Mutational analysis of a minibinder against a cervid UPAR/Ly6 domain-containing protein

The target was a UPAR/Ly6 domain-containing protein from Cervidae, possibly a single domain of it.

Target sequence: MILLPIVLMTLECFQCYRVNASGVCESRGGTCQTKENQQCFLRKIYEGGKLSYGHQGCSQLCIPMKLFNLNITVEYKCCQDSPLCNKF

Starting minibinder sequence: HRIEIALNLLRQGDLDRFSDFIKKYYKLLSIEDLFEYLYILAQEKDEKLVREASRRAAREVFGVSESDVDENVENMMEAVENMRKIMAQ

A model of the two together, with the target as the first chain:
Amino acid sequence: MILLPIVLMTLECFQCYRVNASGVCESRGGTCQTKENQQCFLRKIYEGGKLSYGHQGCSQLCIPMKLFNLNITVEYKCCQDSPLCNKF
Amino acid sequence: HRIEIALNLLRQGDLDRFSDFIKKYYKLLSIEDLFEYLYILAQEKDEKLVREASRRAAREVFGVSESDVDENVENMMEAVENMRKIMAQ
């Protein structure tokens, strides 16, 4: 029996619930594999102009943005160009 | 339900009521509420209206200083466009 190769645009991404300001995952770090219509995401939270924490993972709803108020900035980046592209 | 109300206020050009509604019912630093807000703005084709709504939000909802309003607005307009691309497929 010959199985047709399934050509999936899948991607390995860093997966971390909470990355600290030094770029170290405070949980056990790992990876996720993108599913259909997912990308790698990286979200950085800045407080008082300084990087405070972030998040990494796979998501099907990933919208690049950088928005802020007086004290907090949220930067959300998306990538699908290479494995592990959502490096902190 | 709230999406429909907000979109109707925006399309009417009633930016005072639109801004008050967003301020009352949305927490725009919450990622879920921010995405819903972007979805509302992305549905309006009148770019001048979306930009004016974004300027109001920068001042009244995000609370940025006047020197930062233009940057906040341009960041919002880029986010709206990215949402439109996702909505297109």

Every structure and outcome described here reflects a computed picture of the interface, and none comes from a laboratory measurement.

1. The first variant mutated binder Phe35 to Glu, Phe62 to Val and Asn82 to Leu, and ranked far worse than the starting design. Phe35 had rested against target Leu61, Ile63, Met65 and Tyr76, Asn82 had hydrogen-bonded to the backbone of target Pro64, and Phe62 had only grazed the target. The variant could not be placed reliably. A carboxylate facing so hydrophobic a patch was a plausible cause, although the mutations were not separated.

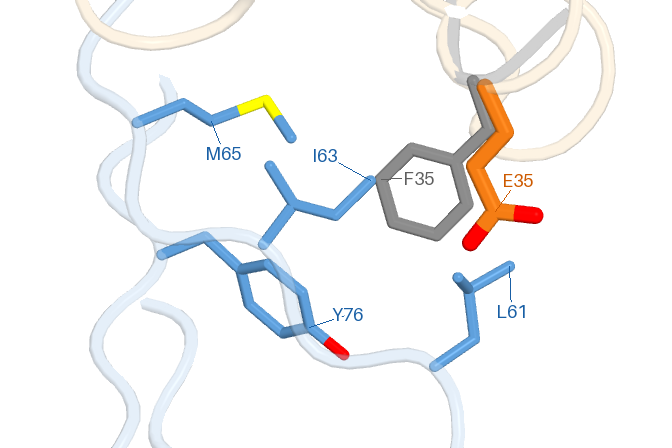
Binder Phe35 to Glu, overlaid on the earlier pose near target Leu61, Ile63, Met65 and Tyr76, with the old side chain gray, the new one orange and target residues blue. These views use one predicted model apiece and draw its polar contacts as dashes; a bond that most other predictions lack is treated as absent in the text.

2. Mutating Glu71 to Arg and Asn82 to Trp had a strongly negative predicted effect. In binder helix 5, Glu71 had lain against target Phe68 and Asn82 against target Pro64. No dependable binding mode remained. Either the charge reversal or the exchange of a small hydrogen-bonding amide for a bulky indole could have been responsible.

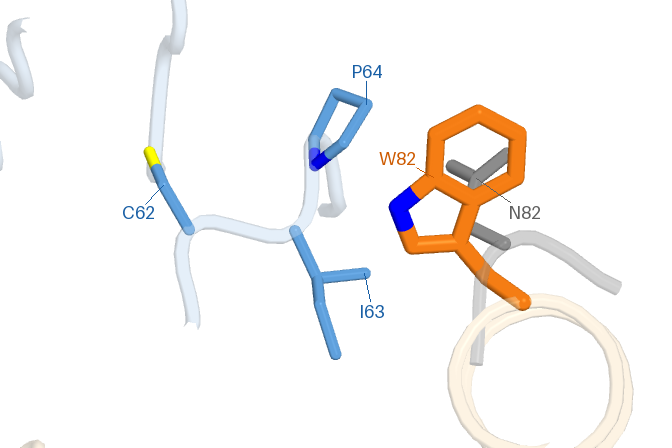
Binder Asn82 to Trp, with target Cys62, Ile63 and Pro64.

3. Glu71 to Asp, on its own, ranked worse. The contact with target Phe68 gave way to an uncertain pose. Aspartate keeps the charge but offers less nonpolar surface to an aromatic ring, which may have mattered.

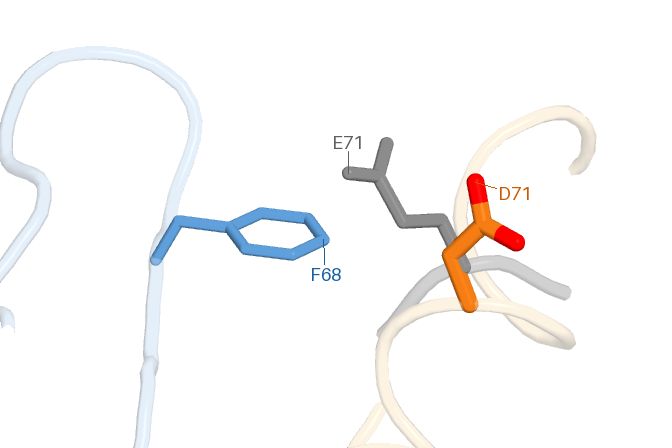
Binder Glu71 to Asp, beside target Phe68.

4. Asn75 to Tyr was predicted to diminish binding sharply. The helix 5 asparagine had sat against target Lys66 and hydrogen-bonded to its backbone, whereas the variant had no well-defined placement. A large, rigid ring probably could not reproduce that close polar contact.

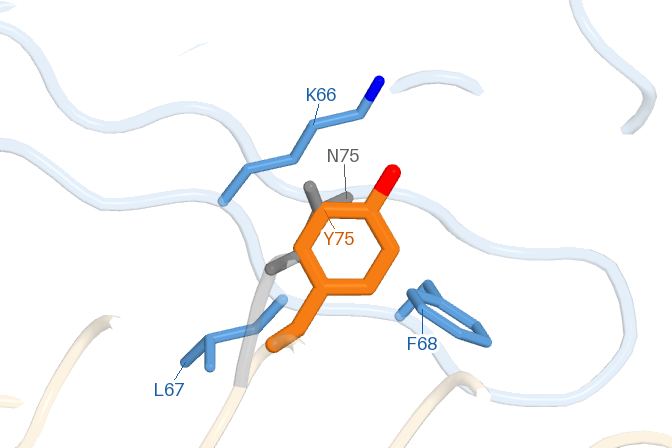
Binder Asn75 to Tyr, with target Lys66, Leu67 and Phe68.

5. With Asn72 mutated to Trp, the design ranked worse. Asn72, a helical turn from binder Asn75, had touched target Phe68 and hydrogen-bonded to its backbone. The pose became unreliable, suggesting that extra aromatic surface was no substitute for the amide.

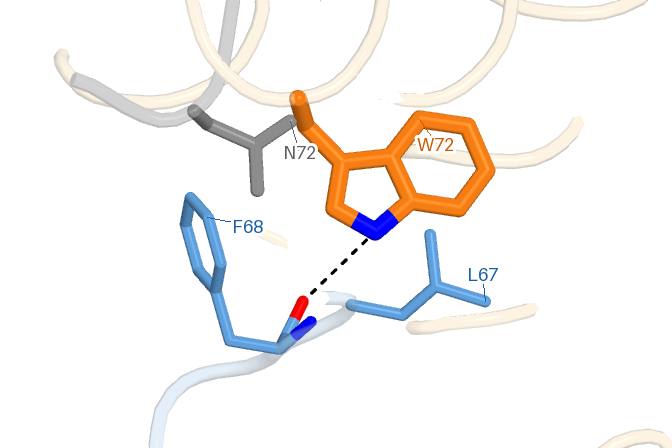
Binder Asn72 to Trp, with target Leu67 and Phe68.

6. The predicted effect of Leu29 to Ser with Met76 to Asp was strongly negative. Leu29, in a binder loop, had contacted target Ile72, and Met76, in helix 5, had contacted target Leu67. Both mutations removed hydrophobic surface from opposite an aliphatic side chain, so either might explain why no convincing complex emerged.

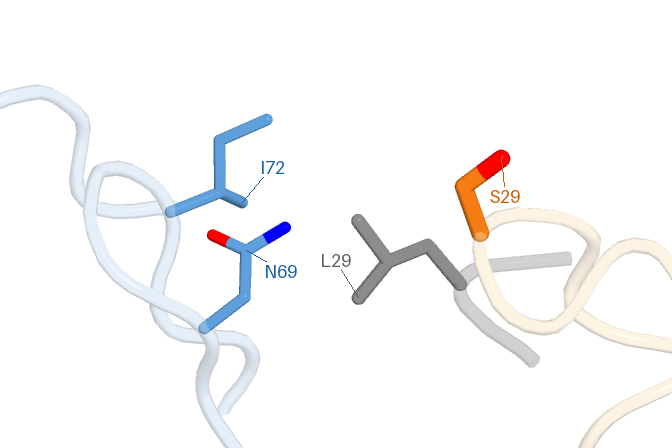
Binder Leu29 to Ser, overlaid on the earlier pose near target Asn69 and Ile72.

7. Ser30 to Lys together with Asn72 to Gln ranked better, and this variant replaced the start as the working design. Binder position 30, in a loop, made no lasting target contact with either side chain. Gln72 kept the hydrogen bond to the backbone of target Phe68 and now lay against target Leu67 as well. An amide with longer reach was the likelier source of the gain, though Lys30 could not be excluded.

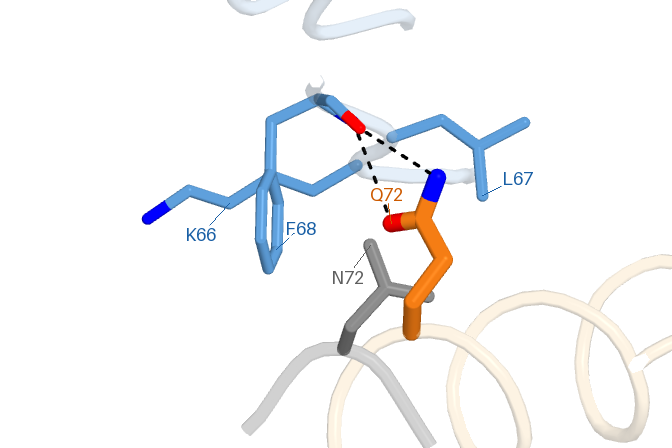
Binder Asn72 to Gln, with target Lys66, Leu67 and Phe68.

8. Ile86 to Phe was predicted to boost binding and was carried forward. Near the end of binder helix 5, both side chains contacted target Leu61 and Ile63. Since the partners were unchanged, the broader ring presumably covered this hydrophobic patch more fully.

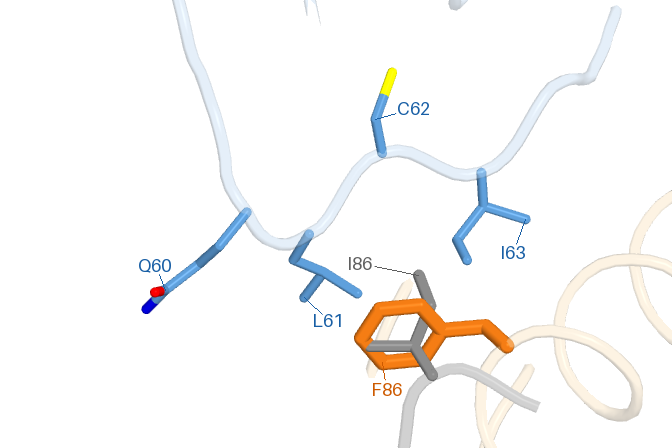
Binder Ile86 to Phe, with target Gln60, Leu61, Cys62 and Ile63.

9. A variant carrying Leu38 to Met and Met76 to Lys ranked far worse than the working design. Leu38, in binder helix 3, had met target Met65, while Met76 had met target Leu67. The variant found no trustworthy position. Both charged replacements of Met76 had now fared badly, hinting that charge was unwelcome there, but each came with another mutation.

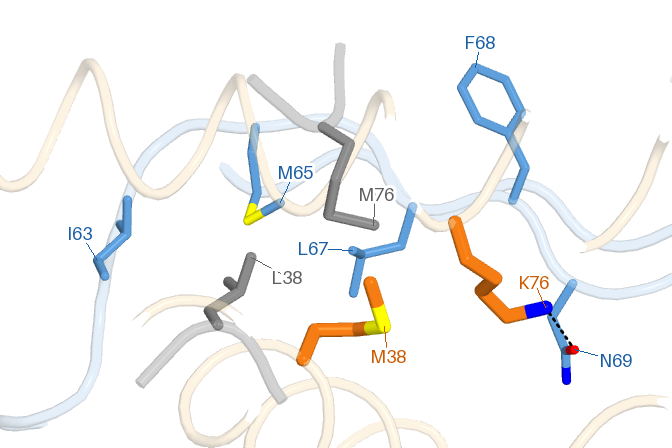
Binder Leu38 to Met and Met76 to Lys, with target Ile63, Met65, Leu67, Phe68 and Asn69.

10. Phe35 to Tyr left the ranking essentially unchanged and was not adopted. The helix 3 ring still rested on target Leu61, Ile63 and Met65, but no longer on target Tyr76. The site appeared to tolerate the added hydroxyl without profiting from it.

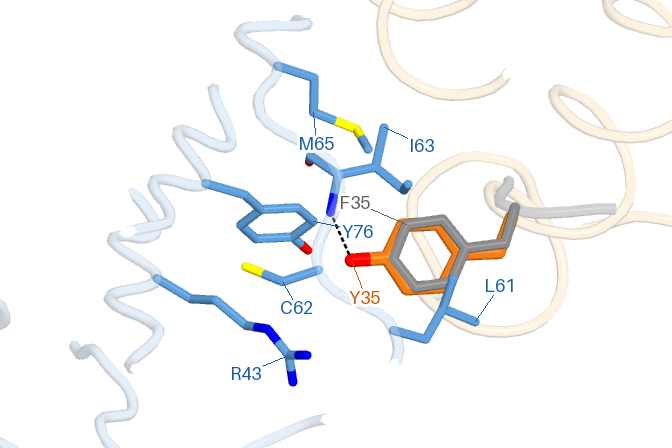
Binder Phe35 to Tyr, with target Arg43, Leu61, Cys62, Ile63, Met65 and Tyr76.

11. Combining Phe62 to Asn, Ser65 to Trp and Asn75 to Ser had a negative predicted effect. In binder helix 4, Phe62 had lain against target Leu67, which Asn62 merely brushed. Trp65, in a binder loop, gained a hydrogen bond to the backbone of target Leu70, and Ser75 kept the bond to target Lys66 without nestling against it. Helix 3 also changed partners, with Phe35 losing target Met65 and Tyr76. The new hydrogen bond and fresh contacts elsewhere apparently did not offset the lost packing.

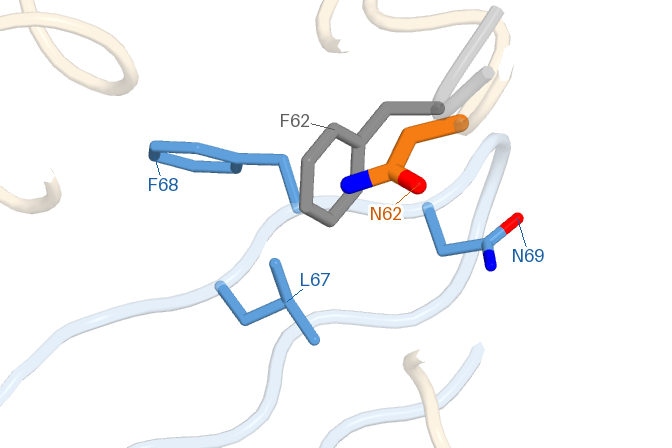
Binder Phe62 to Asn, with target Leu67, Phe68 and Asn69.

12. Asn75 to Asp, Ala79 to Phe and Phe86 to His, all in helix 5, together ranked far worse. The complex was too uncertain to read, and each mutation was suspect. Aspartate cannot normally donate a hydrogen bond, as Asn75 may have done to target Lys66. Phenylalanine added bulk where Ala79 had skimmed target Ile63, Pro64 and Met65, and histidine put a more polar ring where Phe86 had covered target Leu61 and Ile63.

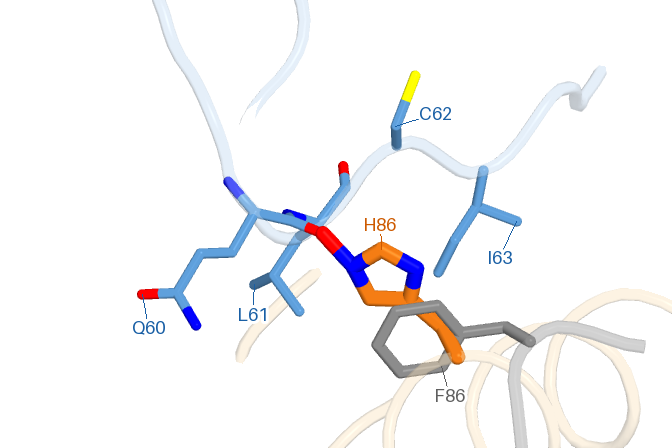
Binder Phe86 to His, with target Gln60, Leu61, Cys62 and Ile63.

13. The predicted effect of Phe35 to Tyr with Val61 to Ile was neutral, so the working design stood. Tyr35 again retained target Leu61, Ile63 and Met65 while giving up Tyr76. Binder position 61, in helix 4, had no persistent target contact before or after, consistent with its extra carbon making little difference.

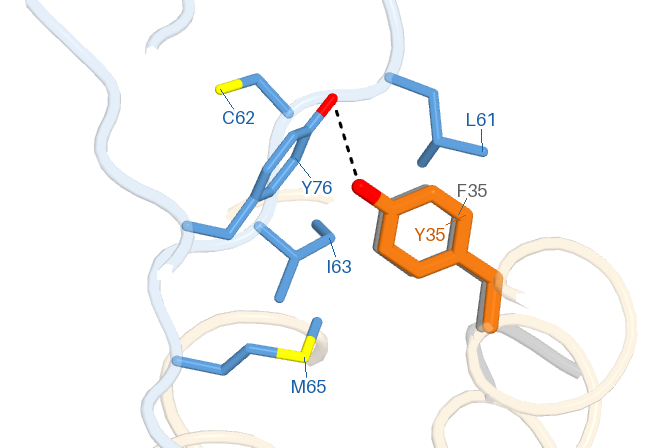
Binder Phe35 to Tyr, with target Leu61, Cys62, Ile63, Met65 and Tyr76.

14. Leu34 to Glu, Leu38 to Phe and Glu71 to Thr were jointly predicted to boost binding, and all entered the working design. Glu34 preserved the leucine's contacts with target Met65 and Leu67 and added a hydrogen bond to target Tyr76, as suits a side chain with a nonpolar stem and a polar tip. Phe38 reached beyond target Met65 to Leu67, and Thr71 stayed against target Phe68, so a short side chain was tolerated there. Binder Leu29 gained target Leu67, Phe68 and Asn69, while binder Met76 lost target Leu67 and binder Ile31 lost target Arg43. No single mutation could be credited.

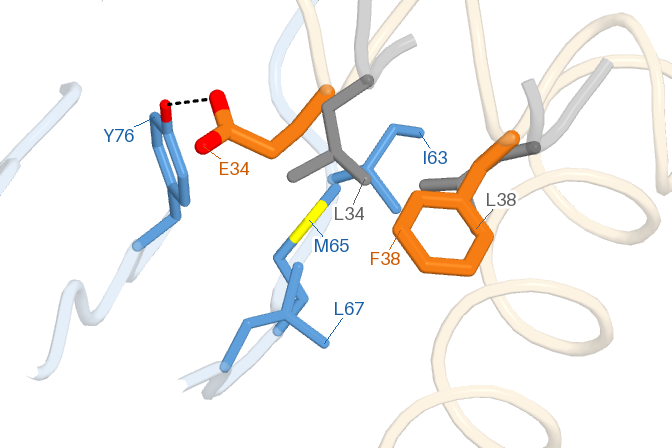
Binder Leu34 to Glu and Leu38 to Phe, with target Ile63, Met65, Leu67 and Tyr76.

15. Mutating Glu32 to Leu, Glu34 to Asp and Phe38 to Asn in helix 3 gave a variant that ranked far worse. Glu32 had contacted target Arg43, whose charge it complemented. Asp34 may have been too short to reach target Tyr76, and Asn38 offered little hydrophobic cover for target Met65 and Leu67. Without a credible pose, these explanations could not be distinguished.

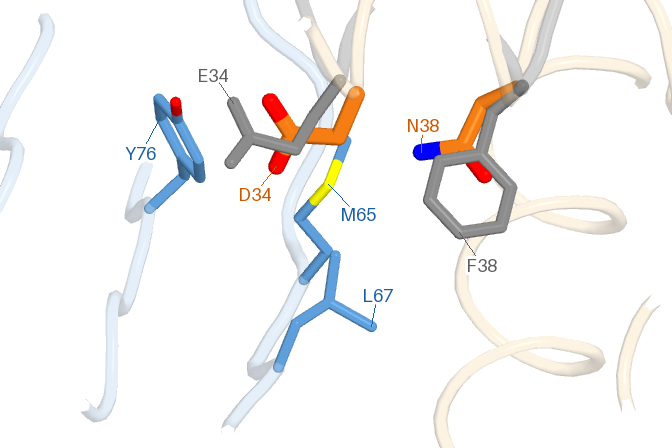
Binder Glu34 to Asp and Phe38 to Asn, overlaid on the earlier pose near target Met65, Leu67 and Tyr76.

16. Lys30 to Val, Glu34 to Tyr and Asn75 to Leu were together predicted to diminish binding. Val30 gave up a glancing contact with target Arg43. Tyr34 touched target Met65 and Tyr76 but lost Leu67 and the hydrogen bond, and Leu75 traded the bond to target Lys66 for contact with target Leu67 and Phe68. Binder Leu29 left target Leu67, Phe68 and Val74, its backbone bonding to target Arg43. The new contacts seemingly did not make up for those surrendered.

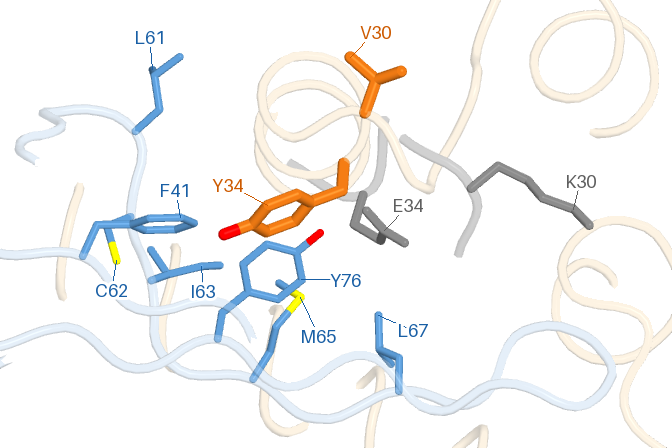
Binder Glu34 to Tyr and Lys30 to Val, with target Phe41, Leu61, Cys62, Ile63, Met65, Leu67 and Tyr76.

17. For Glu32 to Ala, Asp68 to Pro and Met83 to Leu, the predicted effect was strongly negative. The original residues had contacted target Arg43, Phe68 and Ile63, respectively, and the variant's placement was unresolved. Proline may have distorted binder helix 5, but losing the acid beside target Arg43 or reshaping binder position 83 could also have contributed.

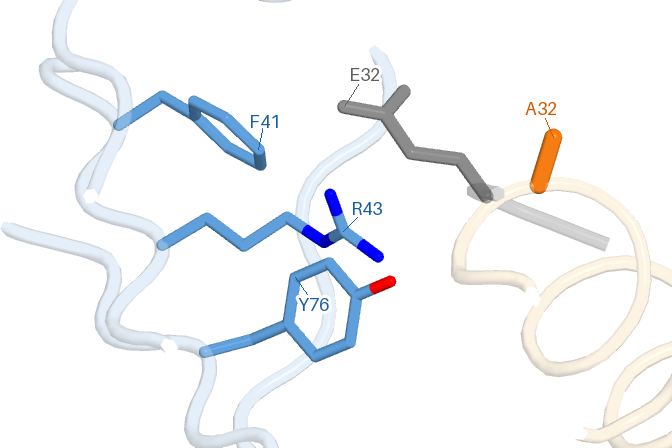
Binder Glu32 to Ala, overlaid on the earlier pose near target Phe41, Arg43 and Tyr76.

18. Phe38 to Met alone ranked worse. Methionine still reached target Met65 and Leu67, but binder Leu29 shifted from target Leu67, Phe68 and Val74 toward target Arg43 and Ile72. The rigid ring may therefore have steadied the surrounding interface better than a flexible chain did.

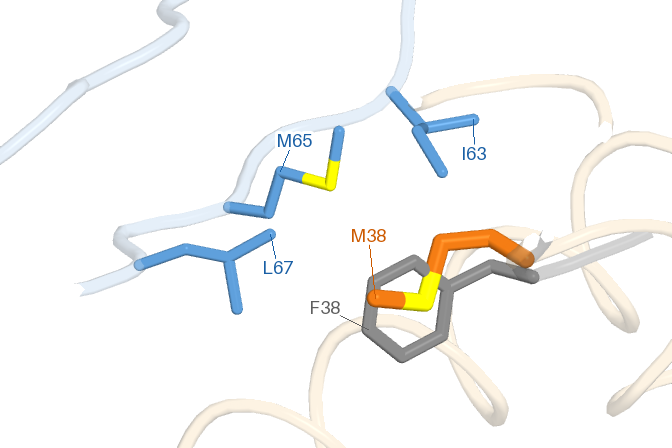
Binder Phe38 to Met, with target Ile63, Met65 and Leu67.

19. Gln72 to Pro was predicted to diminish binding greatly. Glutamine had lain against target Leu67 and Phe68 and bonded to the latter's backbone, and without it the binder could not be positioned with any assurance. Proline removes the side-chain amide and tends to break helices, and both effects probably contributed.

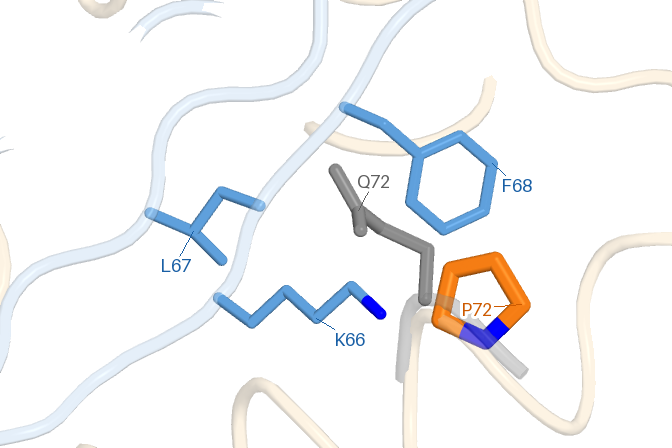
Binder Gln72 to Pro, overlaid on the earlier pose near target Lys66, Leu67 and Phe68.

The best design overall was variant 14, which ranked far better than the start and had a confidently predicted interface. It carried Ser30 to Lys, Leu34 to Glu, Leu38 to Phe, Glu71 to Thr, Asn72 to Gln and Ile86 to Phe.

Final minibinder sequence: HRIEIALNLLRQGDLDRFSDFIKKYYKLLKIEDEFEYFYILAQEKDEKLVREASRRAAREVFGVSESDVDTQVENMMEAVENMRKFMAQ

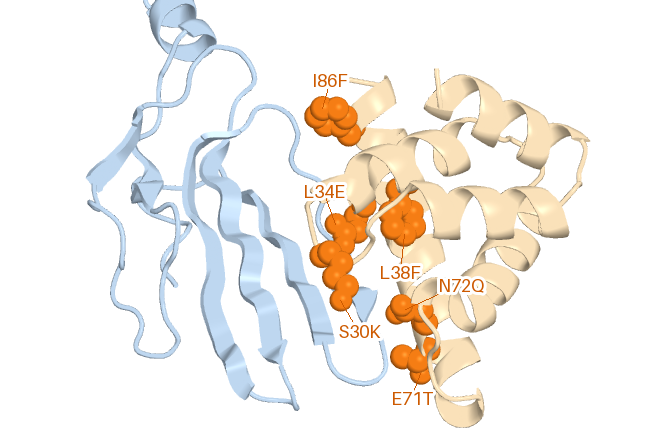
The whole final complex, with the target pale blue, the binder pale orange and side chains that differ from the start as orange spheres.

The predictions favored a binder that covered the target's hydrophobic Leu61, Ile63, Met65, Leu67 and Phe68 while hydrogen-bonding to the neighboring backbone. Aromatic rings suited binder positions 35, 38 and 86, with the single-mutation evidence favoring Phe at 38 and 86 and accepting Phe or Tyr at 35. Binder Leu29, Phe62 and Met83 supplied further nonpolar cover. Amides at binder positions 72 (preferably Gln), 75 and 82 engaged the backbone of target Phe68, Lys66 and Pro64. Glutamates at binder positions 32 and 34 suited target Arg43 and Tyr76, though neither was tested alone.

The predictions disfavored bulky aromatics in place of the helix 5 amides, Pro at binder position 72 and Asp at 71. Less certainly, because the mutations came in combinations, they also argued against charged or small polar side chains at the hydrophobic binder positions 29, 35, 38, 62 and 76.